# A nanobody against a colicin D immunity domain

The surface covered by this nanobody is largely helical, with leucine, isoleucine and tyrosine side chains lying among acidic residues and lysines. It belongs to a colicin D immunity protein domain-containing protein from Pseudomonadota.

Target sequence: MVRSELIYCIEQFLDKKDISKKNANNIEFLLENLELKQEFVDNIILMLASYAPGGGEYMYNEDQVANELKKLLKNL

Starting nanobody: QVQLVESGGGLVQAGGSLRLSCAASGFTSSPYAMAWFRRAPGKEREFVAAIARLGYYAVYADSVKGRFTISRDHAKNTVSLQMNSLRPEDTAVYYCAAVVEPSPDFDDEEVYDYWGQGTRVTVSA

Predicted complex (target, then binder):
Amino acid sequence: MVRSELIYCIEQFLDKKDISKKNANNIEFLLENLELKQEFVDNIILMLASYAPGGGEYMYNEDQVANELKKLLKNL
Amino acid sequence: QVQLVESGGGLVQAGGSLRLSCAASGFTSSPYAMAWFRRAPGKEREFVAAIARLGYYAVYADSVKGRFTISRDHAKNTVSLQMNSLRPEDTAVYYCAAVVEPSPDFDDEEVYDYWGQGTRVTVSA
């Protein structure tokens, strides 16, 4: 359930169908619930927390987040 | 009409390789997941591998990890299974399957709504 919903939400982000902060927050929440104990996952969680569409001062943009989410999917 | 057509089956010696393909047509939207299952003589159908819509996330049965690679061409609506280091116990009819709506488990046969007719793979000793 959580893993399949996580995959769906990430793919909506990658496809640019939902790059909203709401979806990024949902991905962060779902990923935390999997309790993966890997440094690269922790870094992705922190990146999602500091994301805004279009970026900004001290904020990651959707392309930066998408690149890391692709790596996450390949390593789940 | 939705149709899944498998190809690439055949006879191969143990240690050899085969590549299966599945062409999907008739879907109004790209399937959420596509998968391979197999049925060996005298056994129930079992999960082999599945891949999510964009092709980044894949899941494998323990028995094939490291030997089989699933891949998906989203643009061509095709899924492939590269089978390396084949063993006699890999002998089976291999079925392509698909599901359109998001579903809980990729490895659960009951998740998949669409099925091909299968392609036979025989691995000789």

Numbering is sequential along each chain and follows no antibody scheme. All structures and binding outcomes here are computed, and none is measured. Each step makes one or two replacements in the running best, initially the starting nanobody.

## The CDR2 contacts and the flank of CDR3

Step 1 makes p.Tyr57Leu in CDR2, where the tyrosine rests against target Ile7, Leu73 and Leu76. Assuming the binder acquires it, the complex is predicted to be far less stable. The variant cannot be placed reliably on the target, suggesting that leucine, though hydrophobic, lacks the reach or flat face this patch needs.

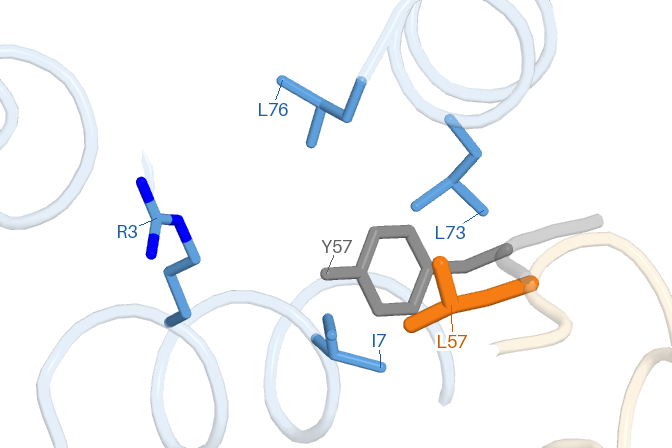
The p.Tyr57Leu replacement, with the old side chain gray, the new one orange, and target Arg3, Ile7, Leu73 and Leu76 blue. The close-ups each come from a single predicted structure, whose polar contacts are dashed; a bond that most other predictions lack is treated as absent in the text.

Step 2 pairs p.Phe106Tyr with p.Val111Asp in CDR3, where neither original residue touches the target steadily. When it comes to this pair, predicted binding gets better, and both replacements are carried forward. Binder Tyr106 meets target Ser4 and Ile7, while Asp111 makes no lasting contact. The added packing may help, but this step cannot separate the two replacements.

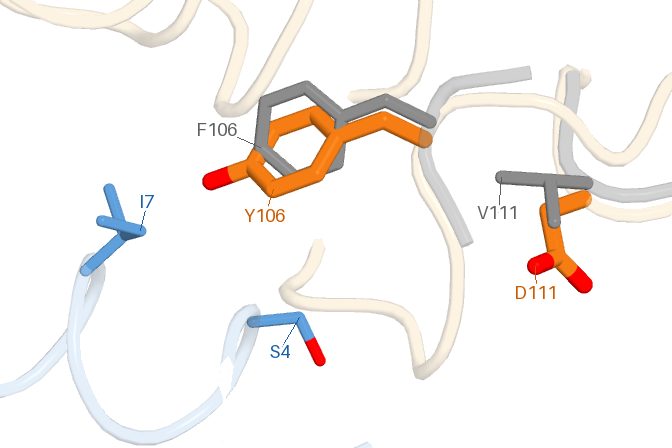
The p.Phe106Tyr and p.Val111Asp replacements, with target Ser4 and Ile7.

Step 3 makes p.Tyr56Gln in CDR2, replacing a ring that contacts target Leu14, Lys70, Leu73 and Lys74. The variant's modelled binding falls far below that of the running best, and no dependable arrangement emerges. Leucines and the hydrocarbon stems of lysines offer a nonpolar surface, which a smaller, polar amide probably covers poorly.

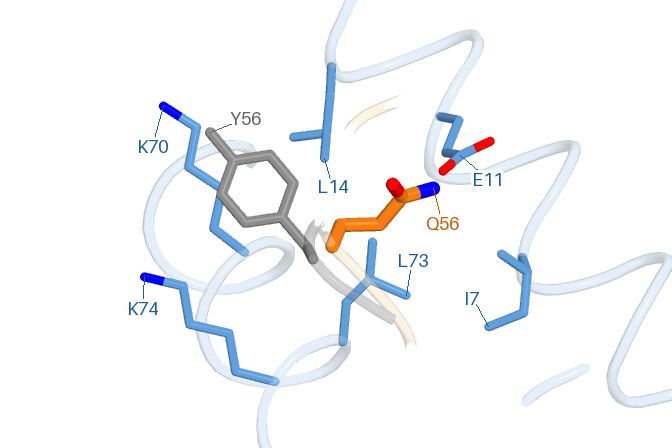
The p.Tyr56Gln variant overlaid on the earlier pose, with target Leu14, Lys70, Leu73 and Lys74.

Step 4 replaces the same ring, among the same leucines and lysines, through p.Tyr56Arg. With arginine here, the complex is expected to be far less stable. Its geometry is left uncertain, plausibly because the replacement removes the ring and brings positive charge near target Lys70 and Lys74.

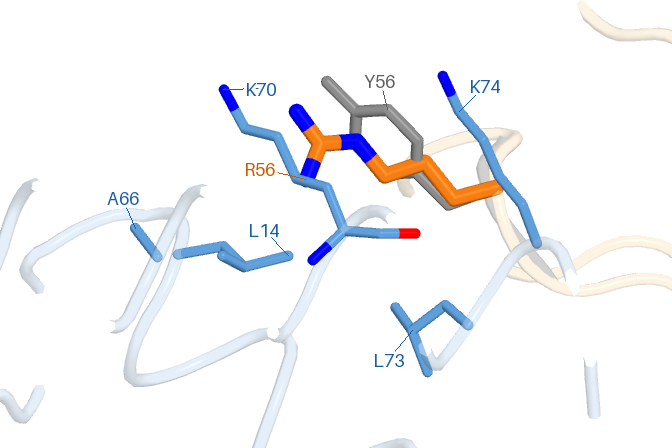
The p.Tyr56Arg variant overlaid on the earlier pose, with target Leu14, Lys70, Leu73 and Lys74.

Step 5 makes p.Ala52Leu at a CDR2 alanine that just grazes target Ile7 and Glu11. Here, computed binding gets far worse, with no well-defined placement. The alanine's light contact may conceal a tight space, in which leucine would crowd the target or distort the loop.

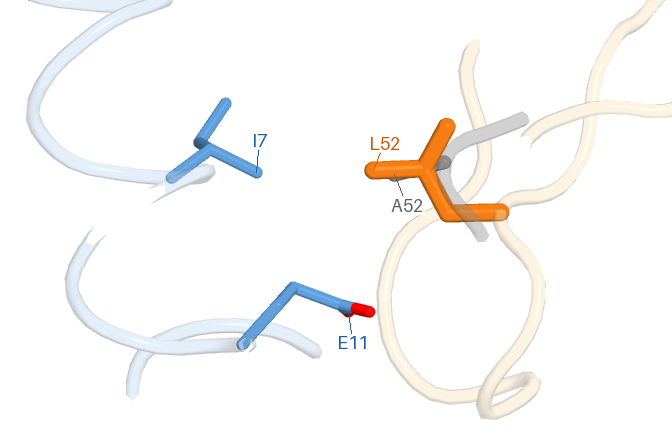
The p.Ala52Leu replacement beside target Ile7 and Glu11.

## The loops around the target's N-terminal helix

Step 6 makes p.Tyr32Val in CDR1, where the binder's tyrosine leans on target Tyr8. The variant's predicted binding outperforms the running best, so Val32 is kept. Valine still reaches Tyr8, and binder Arg53 gains packing against target Glu11 and a hydrogen bond to its backbone. The smaller side chain may let neighbouring CDR2 settle closer.

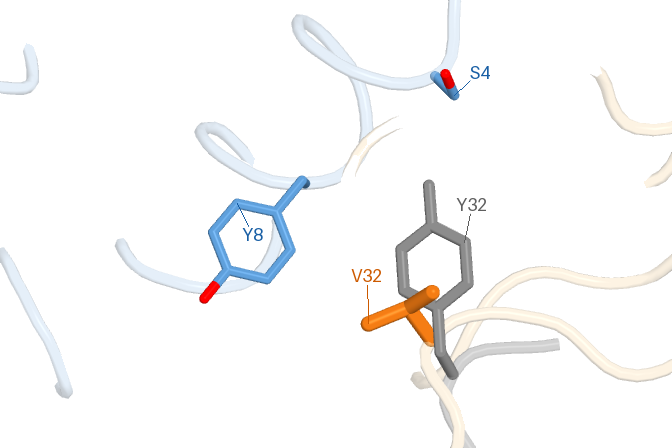
The p.Tyr32Val replacement beside target Ser4 and Tyr8.

Step 7 makes p.Pro104Tyr in CDR3, where the proline's backbone hydrogen-bonds to target Ser4. Assuming this change, the modelled complex is about as stable as before, and proline stays. Tyrosine keeps the bond and lies against Ser4, binder Pro102 gains a backbone bond to that serine, and binder Tyr106 reaches target Met1. Binder Tyr57 loses touch with target Leu73, however, which may offset these gains.

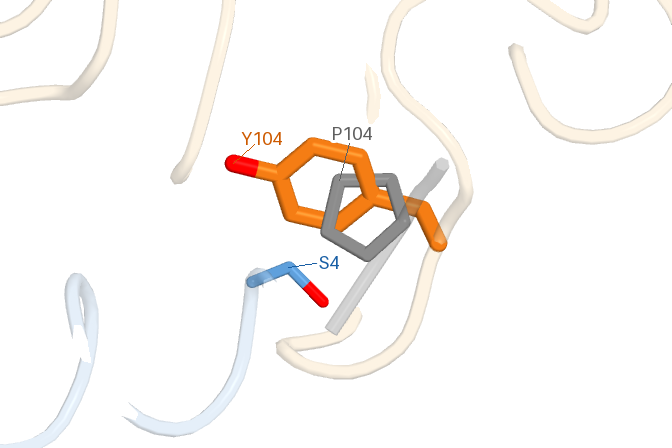
The p.Pro104Tyr replacement beside target Ser4.

Step 8 combines p.Tyr56Phe and p.Tyr57Trp. The first tyrosine touches target Leu14, Lys70, Leu73 and Lys74, and the second Ile7, Leu73 and Leu76. For this pair, predicted binding gets far worse, and the binder finds no reliable position. The missing hydroxyl at 56, the larger ring at 57, or both could be responsible.

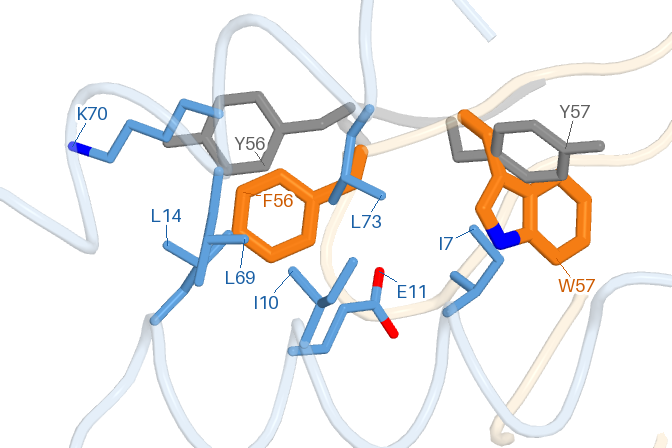
The p.Tyr56Phe and p.Tyr57Trp variant overlaid on the earlier pose, with target Ile7, Leu14, Lys70 and Leu73.

Step 9, p.Tyr106Phe, removes the hydroxyl from the CDR3 ring lying against target Ser4 and Ile7. The variant's computed binding roughly parallels the running best, which retains Tyr106. Phenylalanine makes the same contacts, so the hydroxyl appears dispensable here. This hints that binder Asp111 contributed in step 2, although it is not tested alone.

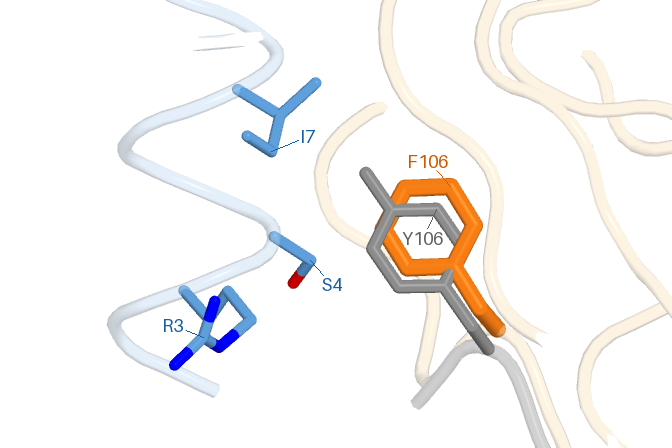
The p.Tyr106Phe replacement beside target Arg3, Ser4 and Ile7.

Step 10 makes p.Ser103Lys at a CDR3 serine whose backbone bonds to target Ser4. If the binder acquires it, the complex is predicted to be about equally stable, and serine stays. Lysine keeps the bond and touches target Glu5 and Tyr8, while binder Leu54 reaches target Asp15. In exchange, binder Val32 leaves Tyr8 and Arg53 loses the contacts gained in step 6, so the changes may cancel.

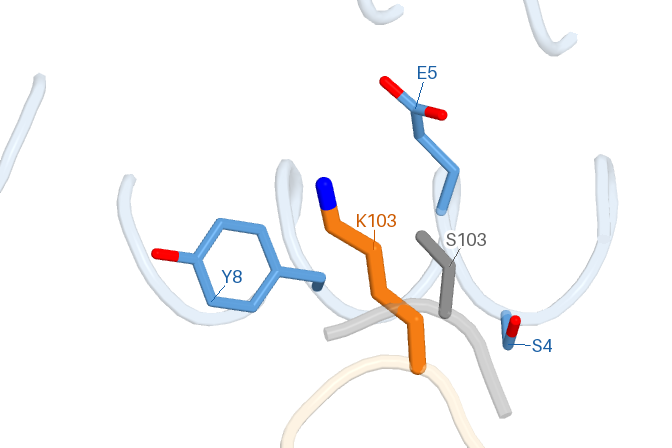
The p.Ser103Lys replacement beside target Ser4, Glu5 and Tyr8.

Step 11 makes p.Tyr57Phe at the CDR2 ring covering target Ile7, Leu73 and Leu76. With this replacement, modelled binding stays about where it was, and tyrosine is retained. Phenylalanine covers the same residues, suggesting that the ring matters more than its hydroxyl.

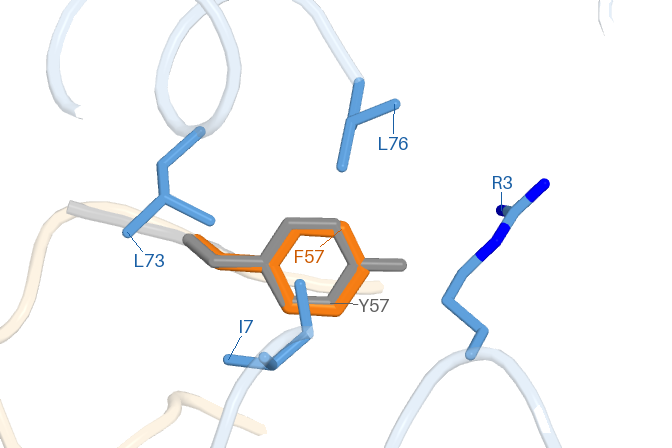
The p.Tyr57Phe replacement beside target Ile7, Leu73 and Leu76.

Step 12, p.Pro104Phe, returns to the proline whose backbone bonds to target Ser4. In predicted binding, the variant outperforms the running best, and Phe104 is carried forward. As with tyrosine, the bond persists, the ring meets Ser4, and binder Pro102 gains its backbone bond. This time binder Tyr57 keeps target Leu73 and adds Val2, while binder Ser103 hydrogen-bonds to target Glu5. These indirect changes may explain why the two rings fare differently.

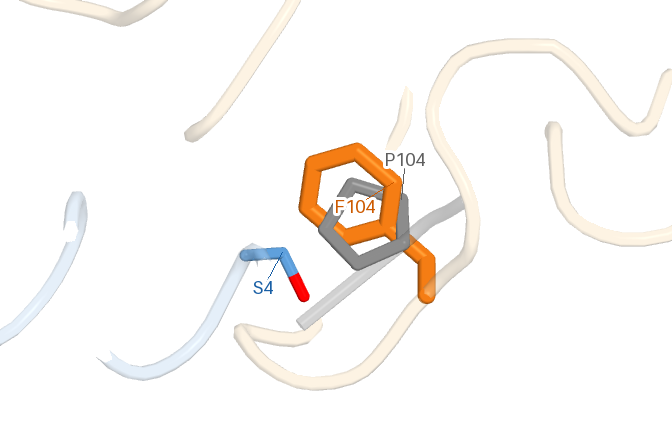
The p.Pro104Phe replacement beside target Ser4.

## The target's chain ends and the interface rim

Step 13 joins p.Tyr56Arg with p.Val59Tyr in CDR2. The original tyrosine contacts target Leu14, Lys70, Leu73 and Lys74, and the valine touches Met1. Assuming both replacements, the computed complex is far less stable and has no trustworthy geometry. Arginine alone fares similarly in step 4, so little can be inferred about position 59.

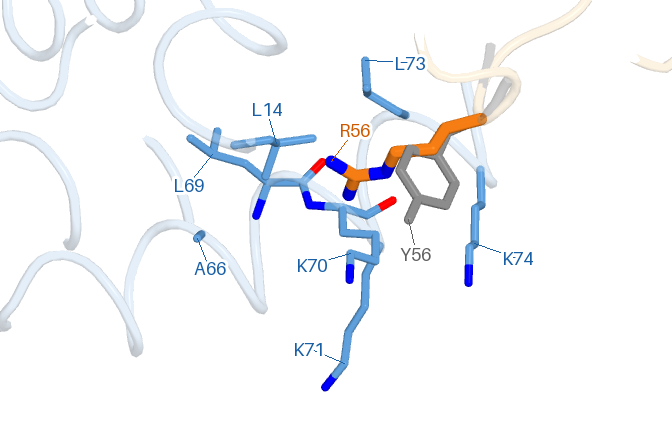
The p.Tyr56Arg replacement overlaid on the earlier pose, with target Leu14, Lys70, Leu73 and Lys74.

Step 14 repeats p.Tyr57Phe, now that the tyrosine hydrogen-bonds to the backbone of target Val2 and touches Val2, Ile7, Leu73 and Leu76. In this setting, predicted binding stays roughly level, and the running best is unchanged. The ring keeps its packing without the bond, while binder Tyr106 and Asp107 lose target Met1. None of the lost contacts seems essential.

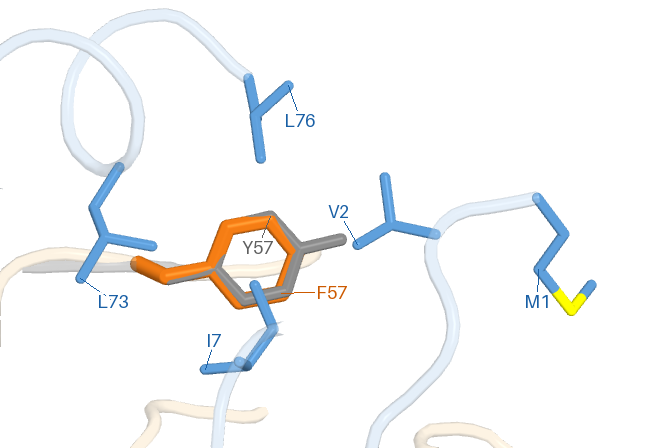
The p.Tyr57Phe replacement with target Met1, Val2, Ile7, Leu73 and Leu76.

Step 15 combines p.Tyr57Met, at that same tyrosine, with p.Pro102Val, at a CDR3 proline that touches target Tyr8 and bonds through its backbone to Ser4. The variant's modelled binding underperforms the running best by a wide margin. Valine preserves the proline's contacts, but methionine reaches only target Ile7, and binder Tyr106 loses target Met1. Reduced coverage at 57 is a likely cause, though neither replacement is isolated.

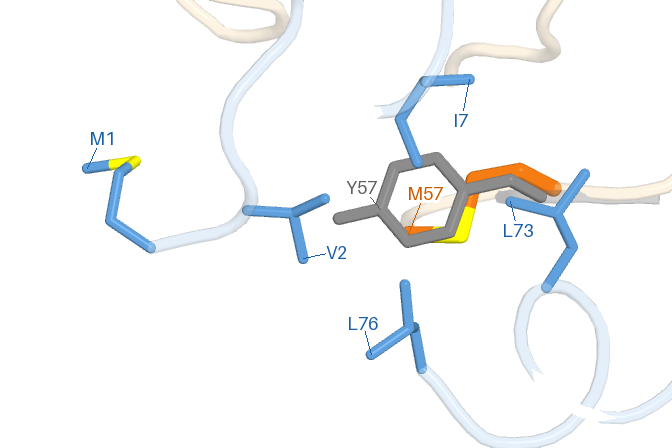
The p.Tyr57Met replacement with target Met1, Val2, Ile7, Leu73 and Leu76.

Step 16 makes p.Tyr57Trp alone, at the ring spanning target Val2, Ile7, Leu73 and Leu76. Should the binder acquire it, the complex is expected to be less stable. Tryptophan keeps the isoleucine and leucines and bonds to the backbone of Leu76, but gives up Val2, while binder Tyr106 and Asp107 lose target Met1. The larger ring probably fits this space less well.

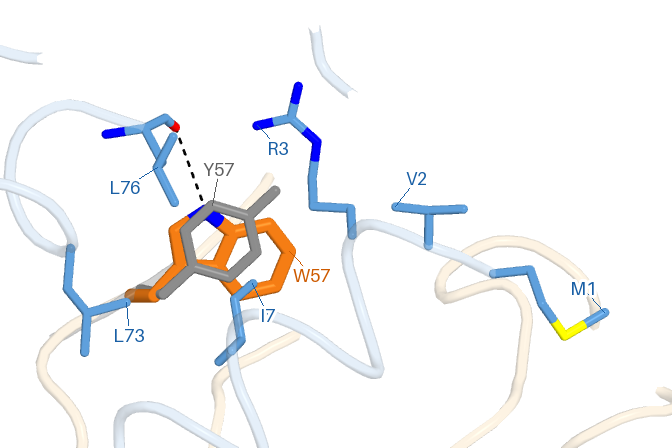
The p.Tyr57Trp replacement with target Met1, Val2, Ile7, Leu73 and Leu76.

Step 17 makes p.Val100Arg at a CDR3 position with no persistent target contact. When it comes to this replacement, computed binding stays about where it was, and valine remains. Arginine also makes no steady contact, which probably explains the indifference.

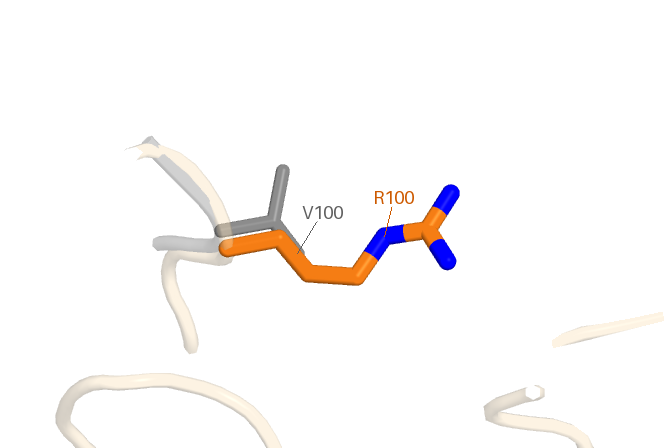
The p.Val100Arg replacement, with no target residue near enough to draw.

## The interface as a whole

The overall best is the design from step 12, carrying p.Tyr32Val, p.Pro104Phe, p.Phe106Tyr and p.Val111Asp. It is predicted to bind far better than the starting nanobody, and its interface is modelled with confidence.

Final sequence: QVQLVESGGGLVQAGGSLRLSCAASGFTSSPVAMAWFRRAPGKEREFVAAIARLGYYAVYADSVKGRFTISRDHAKNTVSLQMNSLRPEDTAVYYCAAVVEPSFDYDDEEDYDYWGQGTRVTVSA

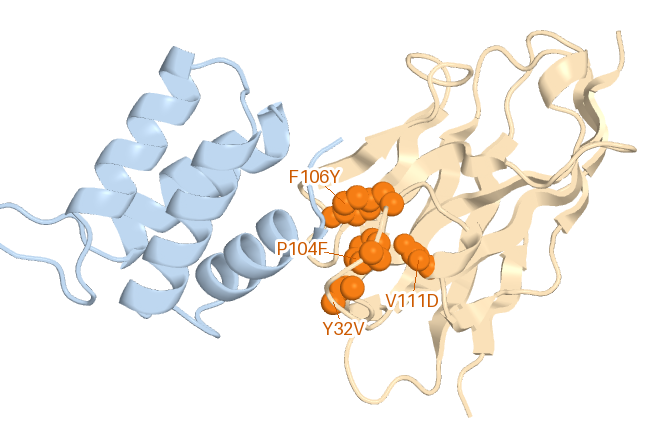
The whole final complex, with the target pale blue, the binder pale orange, and side chains that differ from the start as orange spheres.

The predictions favor an interface anchored by CDR2. Binder position 56 is best left as tyrosine, against the target's leucines and lysine stems. Position 57 needs tyrosine or phenylalanine to span target Val2, Ile7, Leu73 and Leu76, and position 52 suits the small alanine. Binder Arg53 and Leu54, which are never varied, bond through their backbones to target Glu11, and the arginine forms a salt bridge with target Asp15 despite the nearby positive charge of Lys17.

Around this core, the predictions favor a compact valine at binder position 32, against target Tyr8, and phenylalanine at 104, where the CDR3 backbone holds target Ser4. With Asp111 present, either tyrosine or phenylalanine serves at 106. Positive charge at 100 or 103 brings no predicted advantage. The replacements to avoid are glutamine or arginine at 56, leucine at 52, and leucine, tryptophan or probably methionine at 57.